# Nanobody design review: aminodeoxychorismate lyase

The target is an aminodeoxychorismate lyase from the Microgenomates group, possibly a single domain of it.

Target sequence: MELELAAKKAGLTQVEIITLASIIERESKGGKDSPIIAGILLKRWREGWPLQADATVQYALANQRNSMGKDWQEVDWWPTKLTKDDLKINSPYNTYQYKGLPPGPICNPGLASIEAIIYPQETDYWFYLSNSQGKIHYAKTAEEHSENIEKYLK

Starting nanobody (VHH): QVQLVETGGGLVQAGGSLRLSCAASGNILFFNIMGWFRQAPGKQRELVAAIAYDGATNYADSVKGRFTISRDNTKGSVYLQMNSLKPEDTAVYYCAALQFLSSGRIRVYWGRGTQVTVSS

In silico complex, binder last:
Amino acid sequence: MELELAAKKAGLTQVEIITLASIIERESKGGKDSPIIAGILLKRWREGWPLQADATVQYALANQRNSMGKDWQEVDWWPTKLTKDDLKINSPYNTYQYKGLPPGPICNPGLASIEAIIYPQETDYWFYLSNSQGKIHYAKTAEEHSENIEKYLK
Amino acid sequence: QVQLVETGGGLVQAGGSLRLSCAASGNILFFNIMGWFRQAPGKQRELVAAIAYDGATNYADSVKGRFTISRDNTKGSVYLQMNSLKPEDTAVYYCAALQFLSSGRIRVYWGRGTQVTVSS
Repeated sequence: MELELAAKKAGLTQVEIITLASIIERESKGGKDSPIIAGILLKRWREGWPLQADATVQYALANQRNSMGKDWQEVDWWPTKLTKDDLKINSPYNTYQYKGLPPGPICNPGLASIEAIIYPQETDYWFYLSNSQGKIHYAKTAEEHSENIEKYLK
Repeated sequence: QVQLVETGGGLVQAGGSLRLSCAASGNILFFNIMGWFRQAPGKQRELVAAIAYDGATNYADSVKGRFTISRDNTKGSVYLQMNSLKPEDTAVYYCAALQFLSSGRIRVYWGRGTQVTVSS
């Protein structure tokens, strides 16, 4: 699919599509979850909510640790655990601290993630989380989301 | 396939200036960090300057204040303005691009290099 044509169909710039798709790529194992998460992220963005995507914080940490240093090594960049202090990282990529999209992509997204942004699923969900097994649990409200946190992240 | 092509190298007298350019093929949206490395004969390759997609920069101490890196995200190009050149700046200069892969790995792409020779 030509990225310019996809951008016109979605009403988004090429950078916006790739940036959002890169977040989906890291937040989802794929399948039916990618279009749903895309729907949530697009809704949040268009309604002025912070995206609050953990993957953007993981990227910011990796960027500080590895990419702006003196040695460029082909290593694993993905930190597996975030602390509450990590969510406060001062980076324009940190979607907990700044509204809107990060400045650019956080990885090279696959076609399925790009397609999920172009053809998102409409949804009443506003929240999602991933348990230790990678299963996504959705919520319509902050209260429901808090219940999911207590139930599935312990 | 990613290819990085350097231009602008050559012979210059000490105190002179040179501007290196690097053109990247492929989708430049995936190049999180771009930069310049150099390698003098018998020495290890060393970072000269790096620039992130958002414009953040890092310079080797030996070139601070003399060299300036910039990038054009729309053209997929990175540039190195080298001023006040010294004989110890003589090296092959390599363009490099760092990509954060969706797999969780970092990949680094290297250009072929361009010779910079600074005569006394």

The site combines helical residues, including V15, I18, R26, Y59 and N63, with loops spanning M68–W78, P92–Y93 and P103–P109. Each chain is numbered sequentially, with no antibody scheme.

All structures and effects on binding here are computed, not measured. Each round makes replacements in the working design, the best binder so far, and is compared with it.

## Round 1: F30S/G35L/F100N

Predicted binding strength for F30S/G35L/F100N is far lower than for the starting design. No reliable pose emerges. Originally, CDR1's F30 rests on target I18 and P109, and CDR3's F100 on Y59, A62 and W77. Losing both rings plausibly removes much hydrophobic contact, though G35L may contribute.

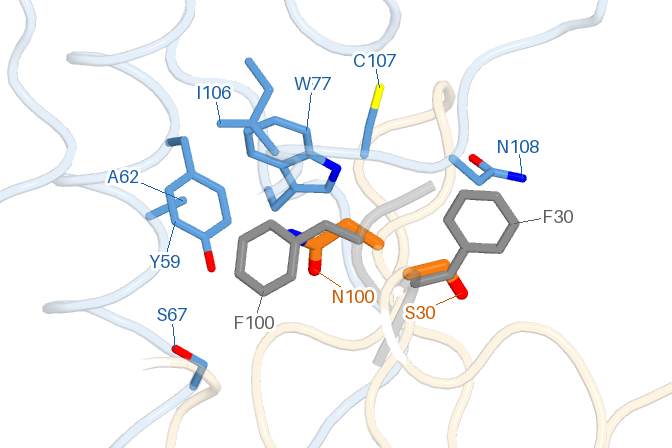
F100N and F30S, overlaid on the earlier pose near target Y59, W77 and N108, with old side chains gray, new ones orange and target residues blue. Here and below, any dashes link polar atoms that lie close in one sampled model; the text goes by what most predictions agree on, which may be fewer bonds.

## Round 2: L98F/F100T/S102G

L98F/F100T/S102G is expected to make the nanobody a much looser binder. Within CDR3, position 98 still meets target W72, but T100 trades Y59, A62, N63 and W77 for W78 and C107, and G102 loses E25 and C107. The smaller side chains may leave this surface underfilled.

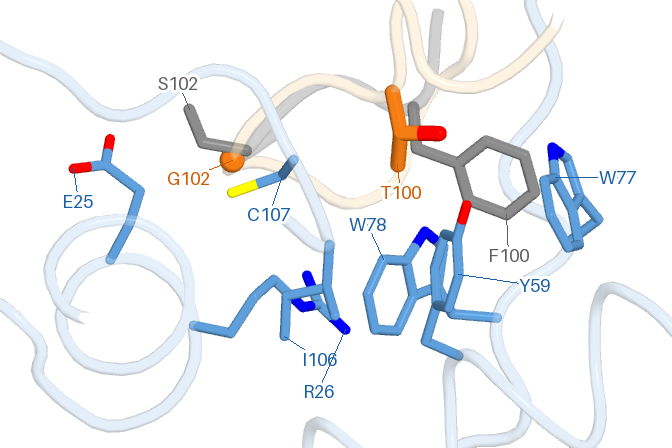
F100T and S102G near target E25, R26, Y59 and W78.

## Round 3: I33Y/Y53F

I33Y/Y53F leaves the nanobody a stronger binder in the model. CDR1's Y33 keeps isoleucine's contacts with target S67 and W72 and adds hydrogen bonds to N63 and S67. CDR2's F53 extends from target P103 and G104 to V15 and P105, a nonpolar patch that should suit a ring without a hydroxyl. Either may be responsible, and both enter the working design.

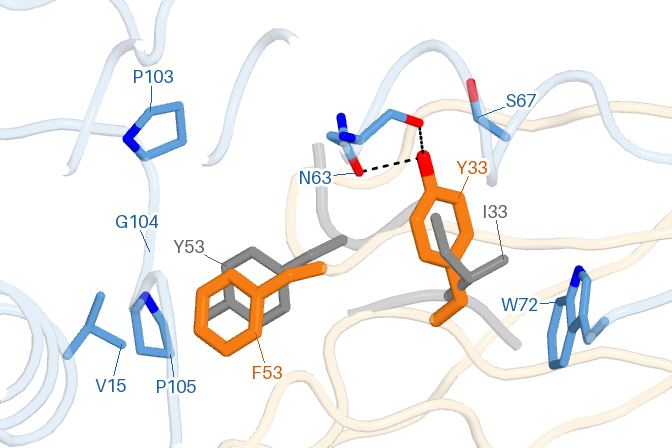
I33Y and Y53F with target V15, N63, S67, W72 and P103–P105.

## Round 4: F30T/L98N/F100Y

Computed affinity following F30T/L98N/F100Y turns out higher. Y100 keeps phenylalanine's contacts with target Y59 and A62 while adding hydrogen bonds to N63 and the A62/N63 backbone, as suits a ring with a polar tip. N98 stays against target W72 and bonds to the M68 backbone, while T30 shifts from I18 and P109 to C107 and N108. All three carry forward, their separate contributions unresolved.

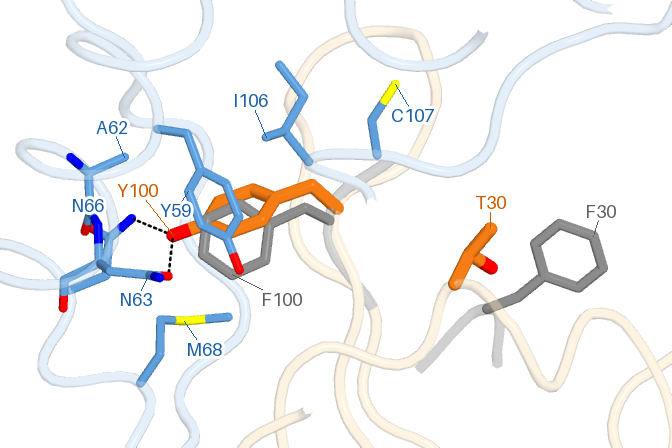
F100Y and F30T near target Y59, A62, N63 and C107.

## Round 5: A50L/I106E

In the modelled complex, A50L/I106E is predicted to bind less favorably than the working design. CDR2's position 50 touches target W72 either way. CDR3's E106 gains a hydrogen bond to target W77 but gives up isoleucine's contacts with N66, M68 and V75. A charge may suit this largely nonpolar spot poorly, although A50L could share the cost.

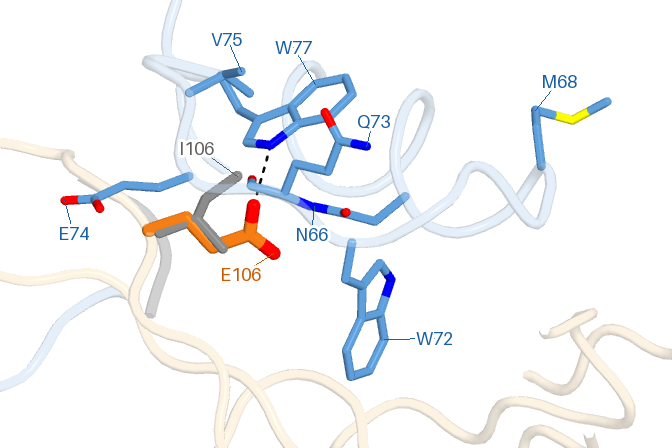
I106E among target N66, M68, V75 and W77.

## Round 6: D54Y

Predicted binding strength for D54Y is lower than for the working design. The CDR2 tyrosine adds target Y93 to aspartate's contact with P103, but binder N98 and I106 lose touch with target M68. The added bulk may shift the binder at the expense of contacts elsewhere.

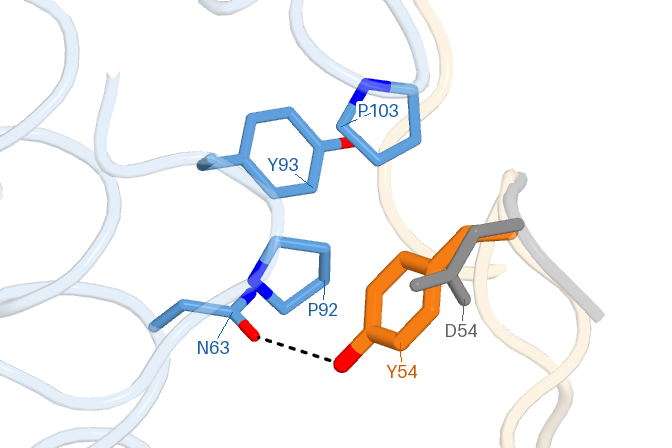
D54Y beside target Y93 and P103.

## Round 7: L29P/G104E

L29P/G104E is expected to loosen binding greatly. The model cannot place this variant with confidence. Beforehand, binder L29 meets target Q14, and binder G104 only grazes R26 and W78. Proline could distort CDR1, or glutamate could disturb CDR3.

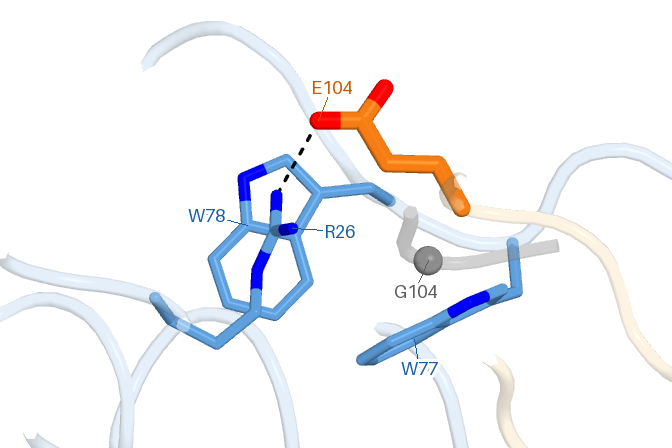
G104E near target R26, W77 and W78.

## Round 8: Y33R/N98V/Y100D

Y33R/N98V/Y100D leaves the nanobody a much weaker predicted binder. D100 hydrogen-bonds to target Y59 but abandons A62, N63, M68, W78 and C107. V98 cannot make asparagine's side-chain bond to target M68, and R33 loses G69. Stripping two aromatic rings from the interface is a plausible cause.

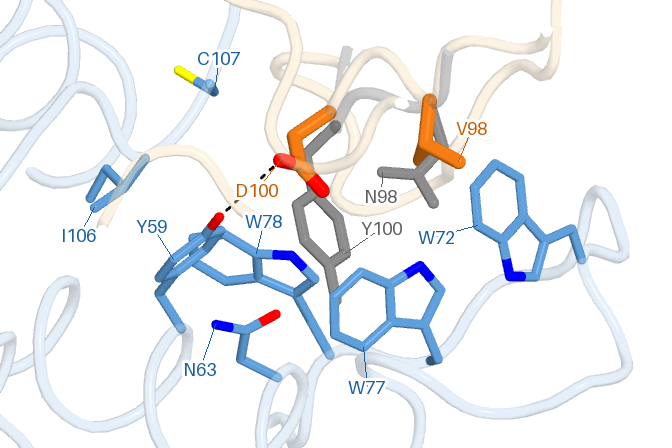
Y100D and N98V near target Y59, N63 and W72.

## Round 9: G104Q

Computed affinity following G104Q is essentially unchanged. Glutamine lies against target R26 and W78, which glycine only brushes, but binder S103 loses its backbone bond to R26 and R105 leaves D76. These changes may cancel, and the working design keeps glycine.

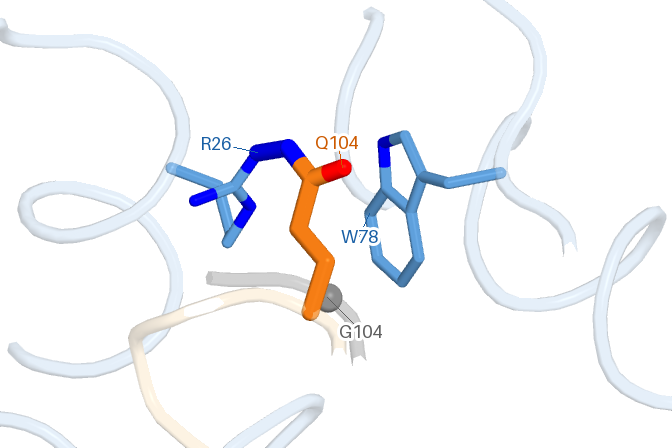
G104Q beside target R26 and W78.

## Round 10: T30F/S102A

The T30F/S102A variant is predicted to bind far less favorably than the working design. The restored F30 touches target P105 and C107 rather than C107 and N108, and binder L29 loses Q14. A102 retains serine's contacts with target E25 and R26, although neighboring S103 loses its bond to R26. These modest shifts do not explain so large a drop.

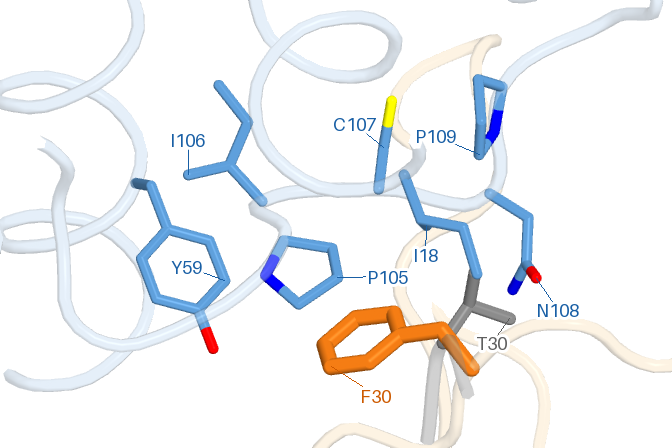
T30F near target P105, C107 and N108.

## Round 11: N27F/D54R/V108D

Predicted binding strength for N27F/D54R/V108D is far below that of the working design. No dependable pose results. Binder N27 is peripheral to begin with, D54 touches target P103, and V108 sits against W72 and E74. Aspartate beside a tryptophan and a glutamate is a reasonable suspect, but it is not tested alone.

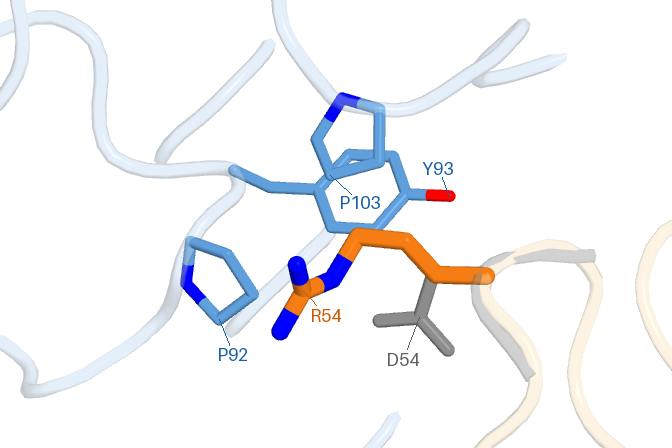
D54R overlaid on the earlier pose near target P92, Y93 and P103.

## Round 12: L29R/Y100P/R105K

L29R/Y100P/R105K is expected to yield a much looser binder. P100 keeps the backbone bond to target N108 and touches W77, but all of tyrosine's side-chain contacts disappear, probably a major cost. R29 gains a hydrogen bond to target Q14, while K105 lacks arginine's close contact with D76.

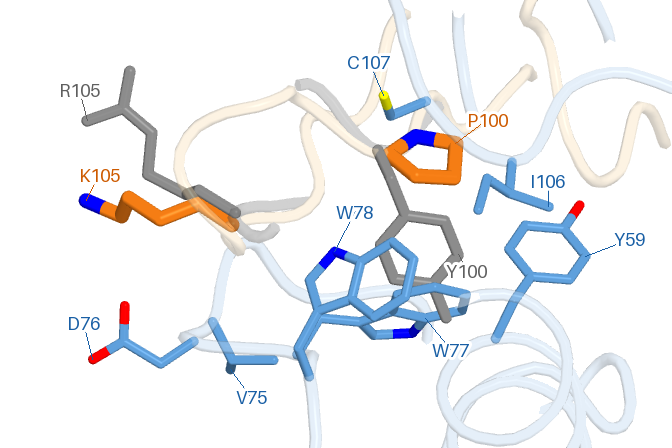
Y100P and R105K near target Y59, D76 and W77.

## Round 13: F53Y/Y100F

F53Y/Y100F leaves the nanobody a weaker binder in the model. Both replacements restore starting residues. Y53 loses target V15, while F100 stays on Y59 and A62 but no longer hydrogen-bonds to A62 or N63. Together they suggest that a hydroxyl pays only where it finds a partner.

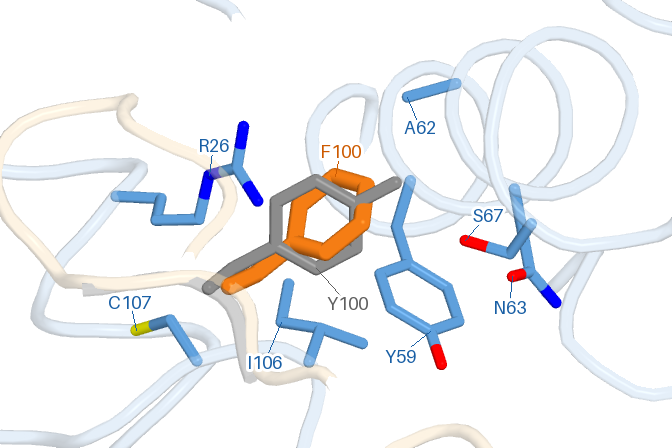
Y100F near target Y59, A62 and N63.

## Round 14: G35K/L101D

Computed affinity following G35K/L101D comes out lower. Where CDR1's glycine only skirts target W72, K35 hydrogen-bonds to N66 and forms a salt bridge with D71. However, binder Y33 loses M68, G69 and W72, which may outweigh those gains. Position 101 remains at the fringe of the interface.

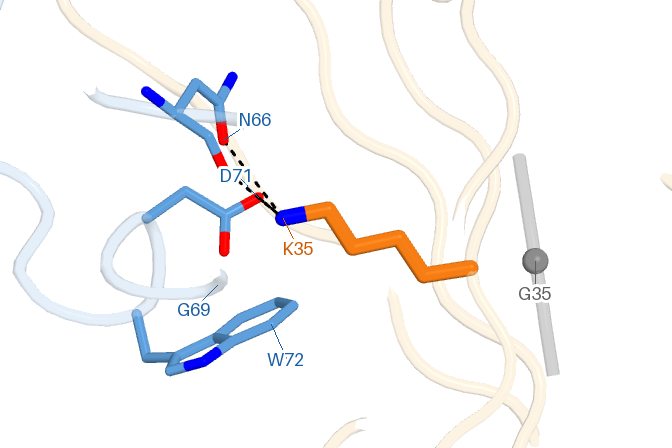
G35K among target N66, D71 and W72.

## Round 15: G35N

In the modelled complex, G35N is predicted to bind far less favorably than the working design. Asparagine finds no lasting partner, and binder Y33 again loses target G69 and W72. Since this replacement stands alone, glycine's value is probably indirect, perhaps leaving room for Y33 and the target loop to meet.

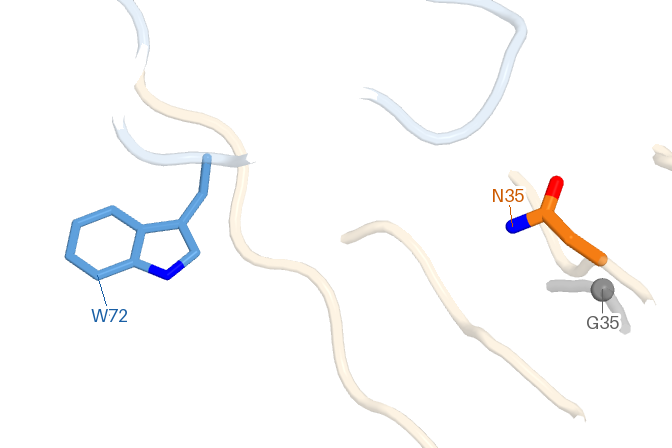
G35N near target W72.

## Round 16: R107E

Predicted binding strength for R107E is higher than for the working design. Both arginine and glutamate at this CDR3 position lie only loosely near target E74, so direct contacts do not explain the gain. Binder R105 moves from target D76 to E74 and hydrogen-bonds to its backbone, suggesting a small loop adjustment. R107E joins the working design.

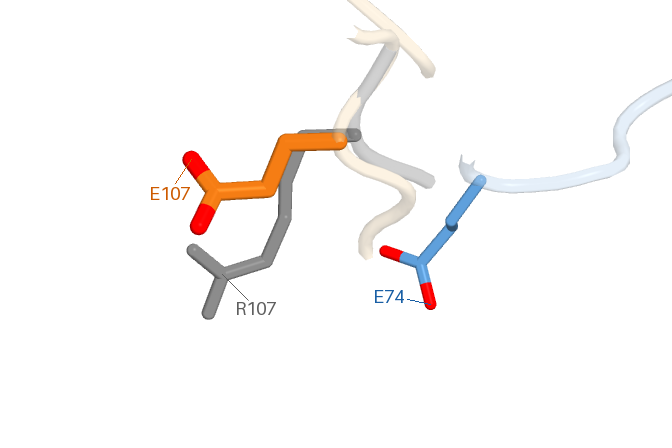
R107E near target E74.

## Round 17: Y33W/D54S

Y33W/D54S is expected to make binding much looser. W33 keeps target W72 and reaches N63 and S67, but forfeits tyrosine's bond to the M68 backbone and its contact with G69. S54 retains target P103 and loses Y93. The larger ring may fit the loop poorly, though the two effects cannot be separated.

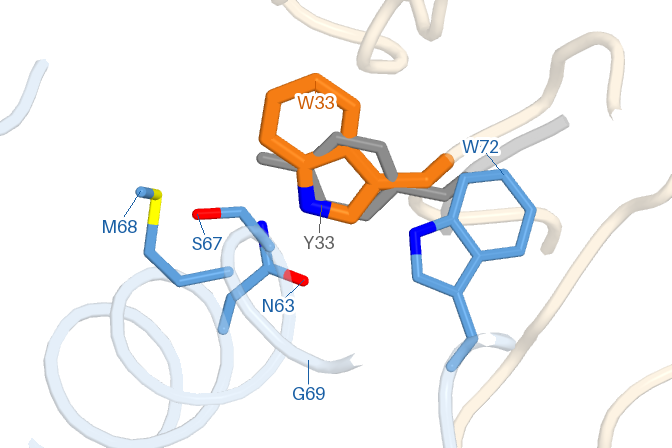
Y33W with target N63, S67, M68, G69 and W72.

## Round 18: A97V

A97V leaves the nanobody an about equally good predicted binder. Either side chain at this CDR3 position makes only glancing contact with target W72, consistent with the indifference. The working design keeps alanine.

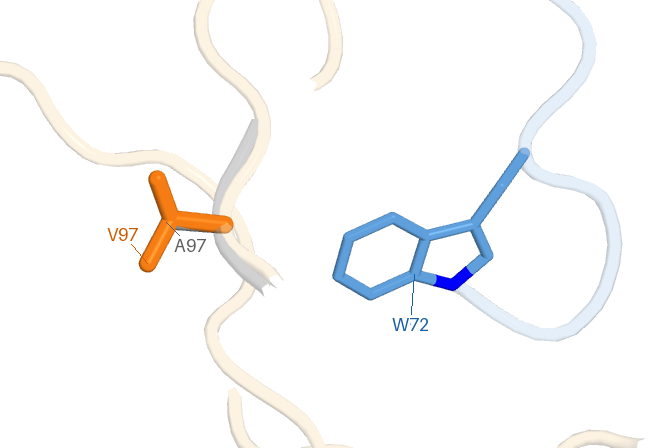
A97V near target W72.

## The final design

The best design overall comes from round 16 and carries F30T/I33Y/Y53F/L98N/F100Y/R107E. It is predicted to bind far better than the start, with a confidently modelled interface.

Final sequence: QVQLVETGGGLVQAGGSLRLSCAASGNILTFNYMGWFRQAPGKQRELVAAIAFDGATNYADSVKGRFTISRDNTKGSVYLQMNSLKPEDTAVYYCAANQYLSSGRIEVYWGRGTQVTVSS

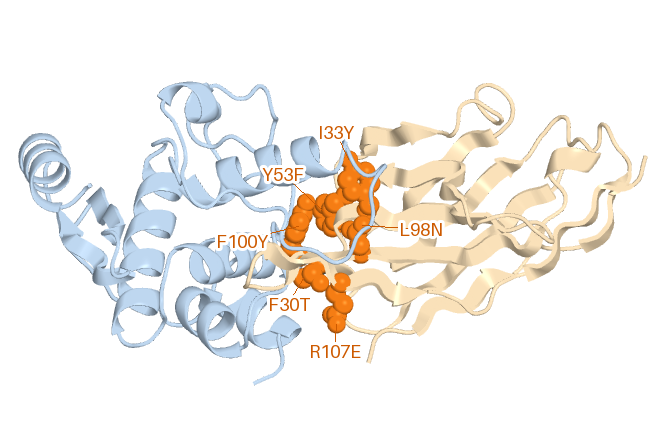
The whole final complex, with the target pale blue, the binder pale orange and side chains that differ from the start as orange spheres.

## What this target wants

The predictions favor tyrosine at binder position 100, with its ring against target Y59, A62, W77 and W78 and hydrogen bonds to N63 and N66. They favor another tyrosine at 33, meeting target M68, G69 and W72, and phenylalanine at 53 on the nonpolar V15/P103–P105 patch. Small, polar T30 and N98 accompany these rings. Support for all five comes from combined replacements, whereas E107 improves predicted binding on its own.

The favored pose also surrounds target W72 with binder F37, A96, N98 and V108. CDR3 backbone bonds reach target R26, E74, V75, W77 and N108, so the loop's shape probably matters alongside its side chains.

The predictions disfavor replacing G35 or putting tyrosine at 54. Every variant without an aromatic ring at 100 fares far worse, and acidic residues at binder 106 or 108 are suspect, though none of these is tested alone. V97 and Q104 are tolerated without benefit. A new contact deserves caution whenever it comes at the expense of those with the target's M68–W72 loop.